Reading a minibinder interface on beta-N-acetylhexosaminidase

The starting design was a 75-residue minibinder that lay along a strand and a neighboring helix of an arthropod beta-N-acetylhexosaminidase. Every structure and outcome described here was computed, and none was measured in an experiment.

Target sequence: MDQLEDFHKLVHLDLKGAPPRMSYYEQIFPIISSFGATGLLVEYEDMFPYHDKLAHLKTPHAYTREDILKLHELAAKSNLIIIPLMQTFGHFEFVLKHDENRAVREVESYPNTLCPTHPDSFPLVTELLTQIMNLHLIDKYLHIGADEVGISLGY

Starting binder: QLPSGMAPVARNEKELEEAKKELDITKSINPDGDGNPVPIYEDDDQKVYYLKDKDDNDYYLLKPKTGFFLLAIAN

The two are predicted to dock like this:
């Protein structure tokens, strides 16, 4: 039997735009769990509390560190695991739209694709993932979103 | 096998080896010339390796000074 038959039933939380307040999650996580969900696939994009050299990536509405900790608390209360989703390489507009990162674009005029051979590309991805996973210390999986990178003509 | 784009998080060498086994990543799929992986990128702070599983799916292994990231890449 394929071990994937018993993998988690995930609800995708796409935070693009206006991320919900924690009080909303207090209400909906028990409901989601009652429908059979076992986890959350959380896509932060620019709604994560990036800091230091990545501080320019976050929006004014981004979650705080305290929000991420509360999110984990509320998910655990409803027996929901968290899997952070970080689009890389082919859906990286939230990073590449900033002029500071222009040099790592695959095509300079197209701010959606990272150039994997540029010497700054992997340090950027590593720092991004490090900051995310430092607030996901108990979480066991990471999703990079990836499928459209494999369609070689840019999506 | 995990959903596309999903990989286990590895925080130490033991967990990295467990993740590689879960994904069927071996040296025979993507060895260097002397049996050890050769980084495709290296600086003072990290190394990056290009790996394949037995089904020819691609992965980056990012090895900063602490921790590891194994990223499943669509082909």

The binder's Gly5, Ala7 and Val9 formed backbone hydrogen bonds with target Ile144, Leu142 and Lys140, while its Arg11 reached an adjoining loop. Other binder strands covered the target helix from Phe122 to Met133. Each candidate carried replacements in the template, meaning the best binder up to that point.

Replacing Arg11 with Leu was predicted to be very harmful. Arginine had hydrogen-bonded to the backbone of target His136, Leu137 and Asp139, and the candidate could not be placed reliably. A leucine side chain cannot donate hydrogen bonds, which probably cost the binder an anchor.

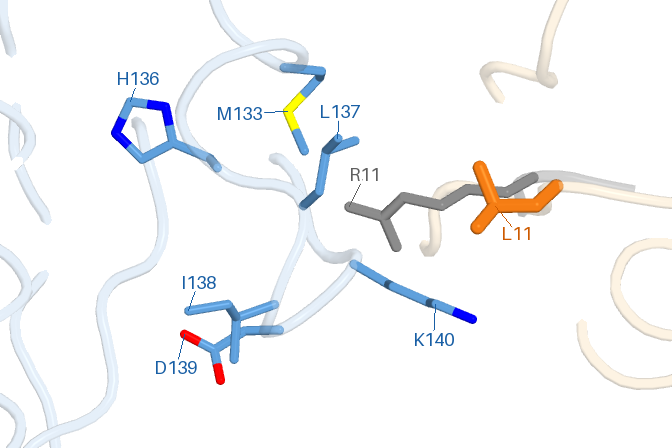
Arg11 to Leu is shown near target His136, Leu137 and Asp139, with the old side chain gray, the new one orange and the target residues blue. Each close-up shows one of several predicted models, with close polar atoms joined by dashes; the description keeps to bonds found in a majority of the models.

Met6 to Ala with Ala74 to Tyr was computed to be strongly unfavorable. Methionine had rested against target Phe7, Ile83, Tyr141 and His143, and alanine against Ala146 and Asp147. No dependable arrangement emerged, so either a cavity at one site or crowding at the other could have been responsible.

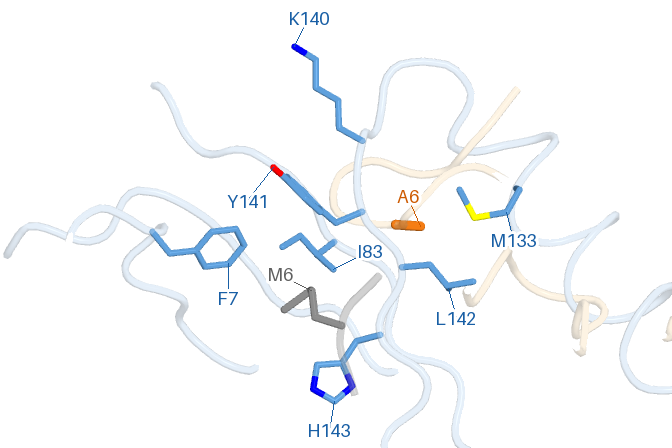
Met6 to Ala is overlaid on the template's pose beside target Ile83, Tyr141 and His143.

Ser4 to His together with Arg11 to His was predicted to be harmless, and the template stayed. His4 traded serine's hydrogen bonds for packing against target Ala146 and Asp147. His11 still bonded to the target backbone at Leu137 and Asp139, but missed His136. A level result can conceal opposing effects.

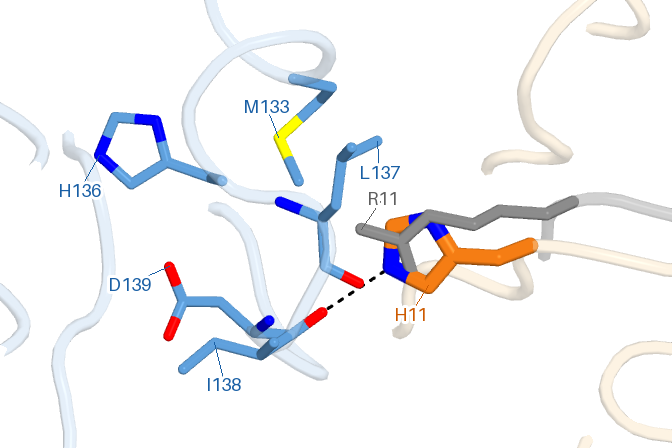
Arg11 to His appears beside target His136, Leu137 and Asp139.

Pairing Arg11 to Phe with Ala74 to Phe was computed to be highly unfavorable. The binder's position became uncertain. Phenylalanine could not supply arginine's hydrogen bonds to the target loop, although added bulk near target Ala146 may also have mattered.

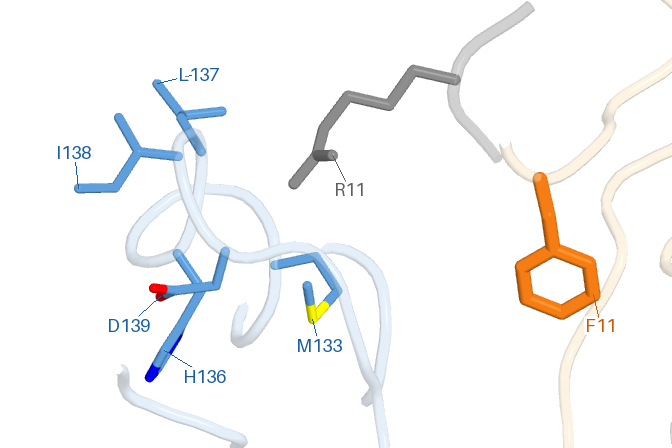
Arg11 to Phe is laid onto the template's pose near target His136 through Asp139.

On its own, Tyr41 to Asn was predicted to be harmful. The ring, on the binder's second strand, had covered target Pro119, Phe122 and Pro123. Asparagine held no lasting contact, and binder Ile40 also left Phe122. This nonpolar patch apparently suited a broad ring better than a short amide.

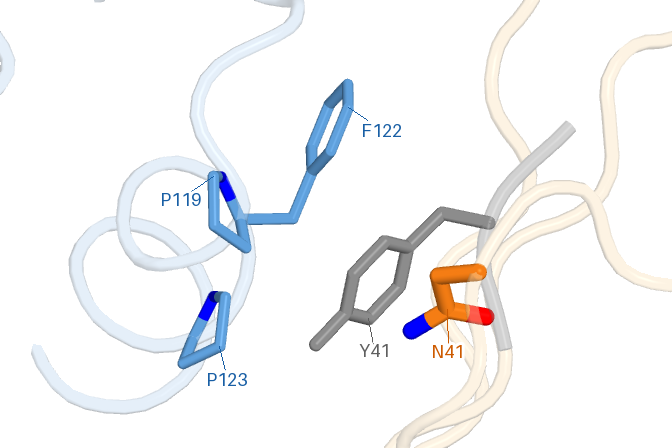
Tyr41 to Asn is shown with target Pro119, Phe122 and Pro123.

A candidate combining Gln1 to Leu and Pro8 to Trp was computed to be unfavorable. The terminal glutamine had only grazed target Leu4, whereas proline had leaned on target Tyr141. Tryptophan may have fitted poorly there, but without a trustworthy placement the cause remained open.

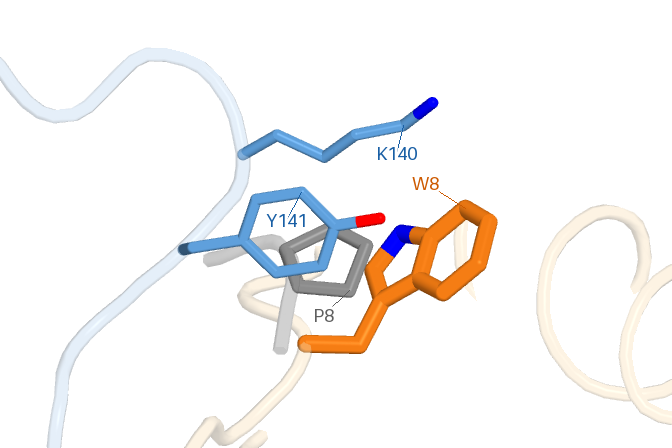
Pro8 to Trp appears next to target Lys140 and Tyr141.

Together, Gln1 to Ile, Gly5 to Asp and Tyr60 to Ala were predicted to be severely harmful. Glycine had paired with target Ile144, and tyrosine had touched target Phe89 and Phe122. The complex was left ill defined, perhaps through crowding at the glycine site or loss of the ring.

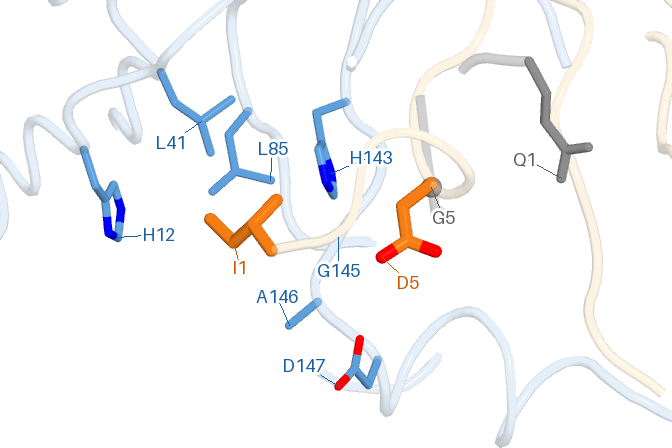
Gly5 to Asp and Gln1 to Ile are shown with target His143, Gly145 and Asp147.

Ser4 to Phe plus Gly5 to Ser was computed to be very unfavorable. This binder loop had hydrogen-bonded to target His143, Ile144 and Asp147, and the candidate found no convincing seat. Glycine's small size and flexibility may have been needed, though it was never replaced alone.

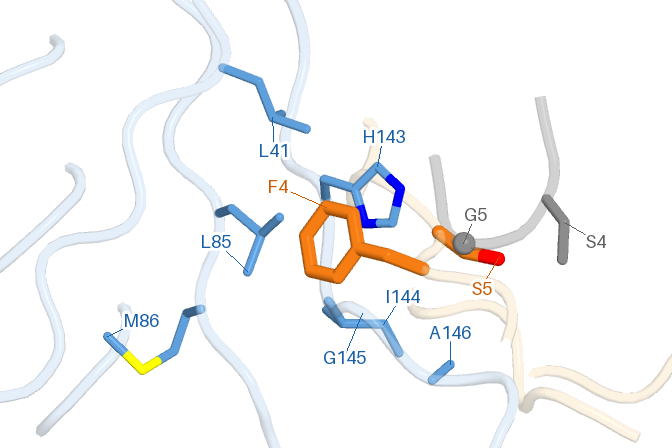
Ser4 to Phe and Gly5 to Ser are overlaid on the template's pose near target His143 through Ala146.

The single replacement Ser4 to His was predicted to be helpful, and this candidate became the template. Histidine kept the backbone bond to target His143 and exchanged the bond to Asp147 for packing against Glu148, a plausible neighbor for a polar ring. In hindsight, Arg11 to His had probably cancelled this benefit earlier.

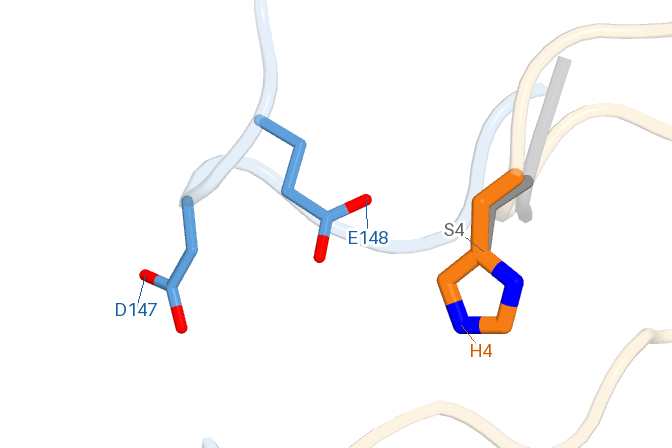
Ser4 to His appears beside target Asp147 and Glu148.

Changing Leu62 to Met and Leu71 to Gln was computed to be unfavorable. The binder shifted, with residue 62 moving from target Thr126 to Phe122 and Val125. On the fifth strand, Gln71 lost leucine's contact with target Leu129. A polar amide likely suited that greasy surface poorly, although the two effects were not separated.

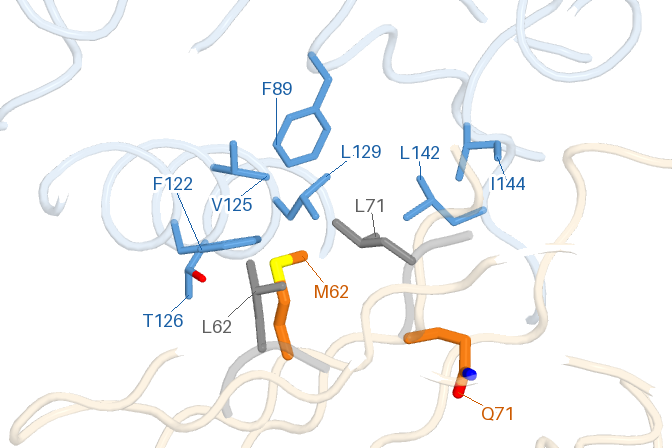
Leu62 to Met and Leu71 to Gln are shown with target Phe122, Val125, Thr126 and Leu129.

Gln46 to Thr with Ala72 to Pro was computed to be favorable, and both were carried forward. In an adjusted pose, Thr46 still lay against target Thr126 without glutamine's hydrogen bond. Pro72 settled onto target Ile144, which alanine had merely brushed. Closer nonpolar packing may explain the gain, but neither replacement could be credited alone.

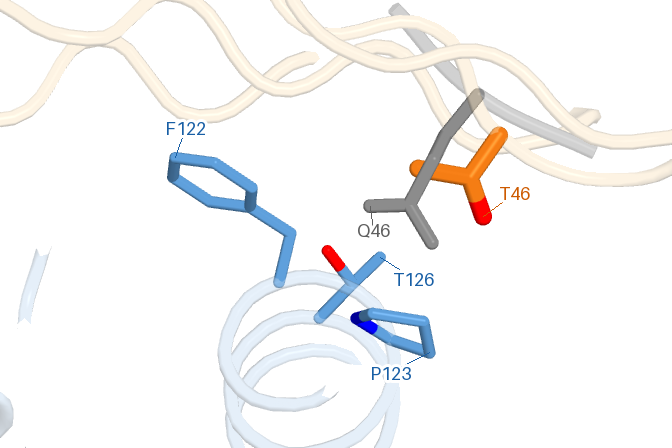
Gln46 to Thr appears near target Phe122, Pro123 and Thr126.

The combination of Arg11 to Met and Tyr60 to Phe was predicted to be harmful. Met11 touched target Leu137 but made none of arginine's hydrogen bonds. The binder moved, and its Phe60 additionally reached target Ile151 and Leu153, yet the new contacts apparently did not repay the loss.

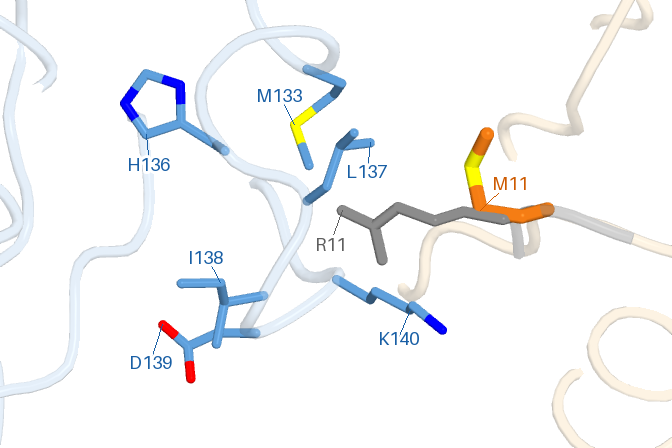
Arg11 to Met is shown beside target His136, Leu137 and Asp139.

Tried alone, Arg11 to His was computed to be unfavorable. The pose changed, and histidine only skimmed target Leu137 and Asp139. The shorter side chain probably lacked the reach to bond well across this loop.

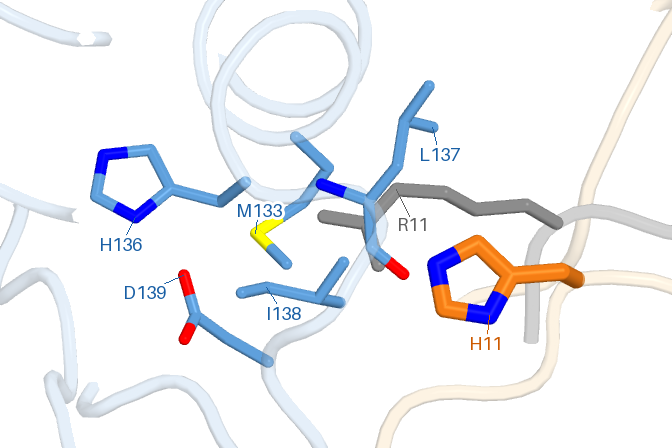
Arg11 to His appears with target Met133 and His136 through Asp139.

Tyr60 to Phe alongside Phe69 to Tyr was predicted to be harmless, leaving the template unchanged. Phe60 kept target Phe122 but lost Phe89. Tyr69 preserved the packing on target Leu129, Thr130 and Met133 and added a hydrogen bond to Thr130. Such a bond can gain little, because both partners must first give up water.

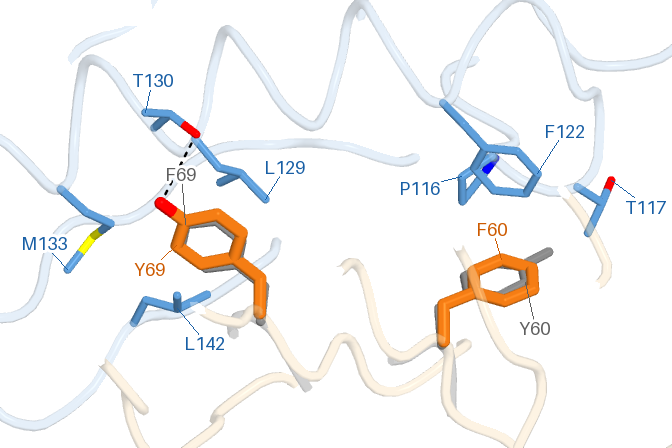
Phe69 to Tyr and Tyr60 to Phe are shown with target Phe122, Leu129, Thr130 and Met133.

A candidate carrying Pro8 to Ile, Arg11 to Tyr and Ile29 to Pro was predicted to be helpful and became the template. Ile8 contacted target Lys140 as well as Tyr141. Tyr11 lay against target Met133 and Ile138 while bonding to the backbone of His136 and Ile138, using a hydroxyl that phenylalanine lacks. Residue 29 had no persistent contact before or after. As the binder repositioned, its Glu22 gained a salt bridge to target Lys140 and its His4 lost the bond to target His143. Tyrosine's mix of packing and bonding was a plausible contributor, but the gain belonged to the set.

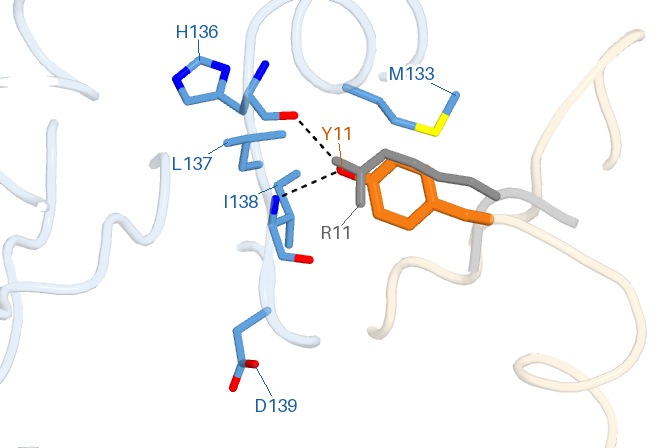
Arg11 to Tyr appears among target Met133, His136 and Ile138.

Met6 to Ile with Asn75 to Ile was computed to be strongly unfavorable. Methionine had nestled among target Ile83, Tyr141 and His143, while the terminal asparagine had no stable partner. The candidate could not be positioned with confidence, possibly because a branched side chain fitted badly where flexible methionine had reached.

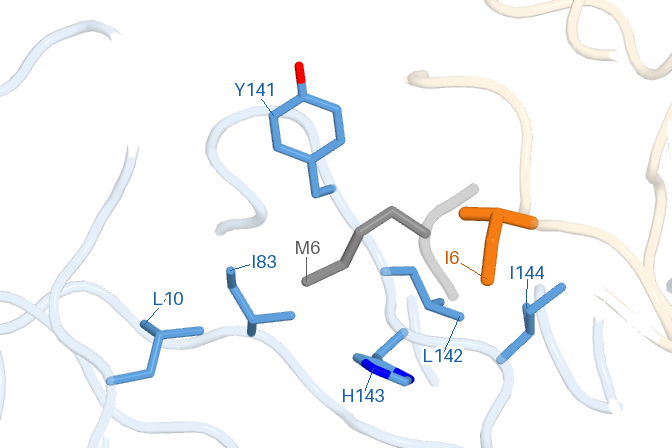
Met6 to Ile is laid onto the template's pose beside target Ile83, Tyr141 and His143.

Made jointly, Tyr41 to Ala, Asp43 to Asn and Val48 to Lys were predicted to be very harmful. Ala41 kept target Phe122 but lost Pro119 and Pro123, and residue 43 stayed marginal. Lys48 touched target Phe122 and Tyr155, while binder Ile40 and Tyr60 came away from Phe122. Removing a ring and introducing a charge probably disrupted this hydrophobic cluster.

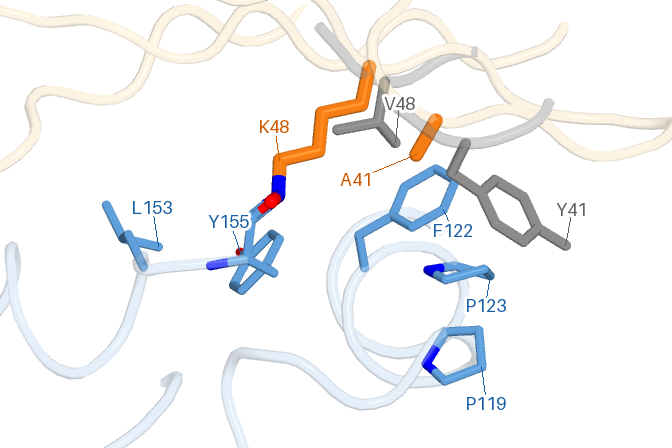
Tyr41 to Ala and Val48 to Lys are shown with target Pro119, Phe122, Pro123 and Tyr155.

The set of Met6 to Val, Ile8 to Asp and Thr46 to His was computed to be highly unfavorable. The first two sites had packed around target Tyr141, and the third against target Thr126. No reliable complex resulted. Lost nonpolar contact along the binder's first strand was a reasonable suspect, though histidine could have contributed.

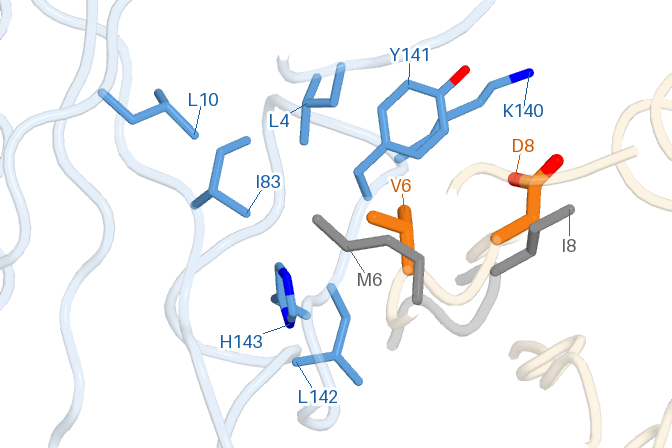
Met6 to Val and Ile8 to Asp appear near target Ile83, Lys140, Tyr141 and His143.

The best design overall carried Ser4 to His, Pro8 to Ile, Arg11 to Tyr, Ile29 to Pro, Gln46 to Thr and Ala72 to Pro. It was computed to be far more favorable than the start, with a confidently predicted interface.

Final binder: QLPHGMAIVAYNEKELEEAKKELDITKSPNPDGDGNPVPIYEDDDTKVYYLKDKDDNDYYLLKPKTGFFLLPIAN

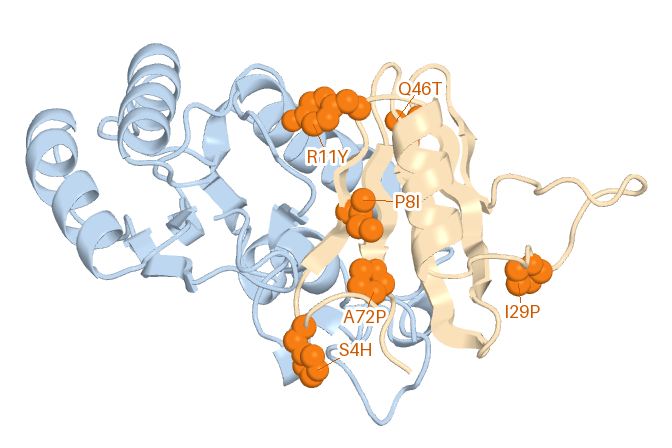
The whole final complex is shown with the target pale blue, the binder pale orange and the side chains that differ from the start as orange spheres.

Along the target strand from Lys140 to Ile144, the predictions favored backbone pairing through binder Gly5, Ala7 and Val9, supported by histidine at position 4, methionine at 6 and a moderately sized nonpolar residue at 8. At binder position 11 they favored a long hydrogen-bond donor, arginine or tyrosine, able to reach the backbone of target His136.

Over the target helix, they favored a mostly hydrophobic face: binder Ile40, Val48 and aromatic rings at 41 and 60 around target Phe122, with a ring at 69 and leucine at 71 against target Leu129. Binder Thr46 and Pro72 were favored as a pair. The clearest choices to avoid were leucine or histidine at 11 and asparagine at 41. Combined replacements also argued, less directly, against any side chain at 5, short or branched residues at 6, charge at 8 or 48, a polar residue at 71 and bulky rings at 8 or 74.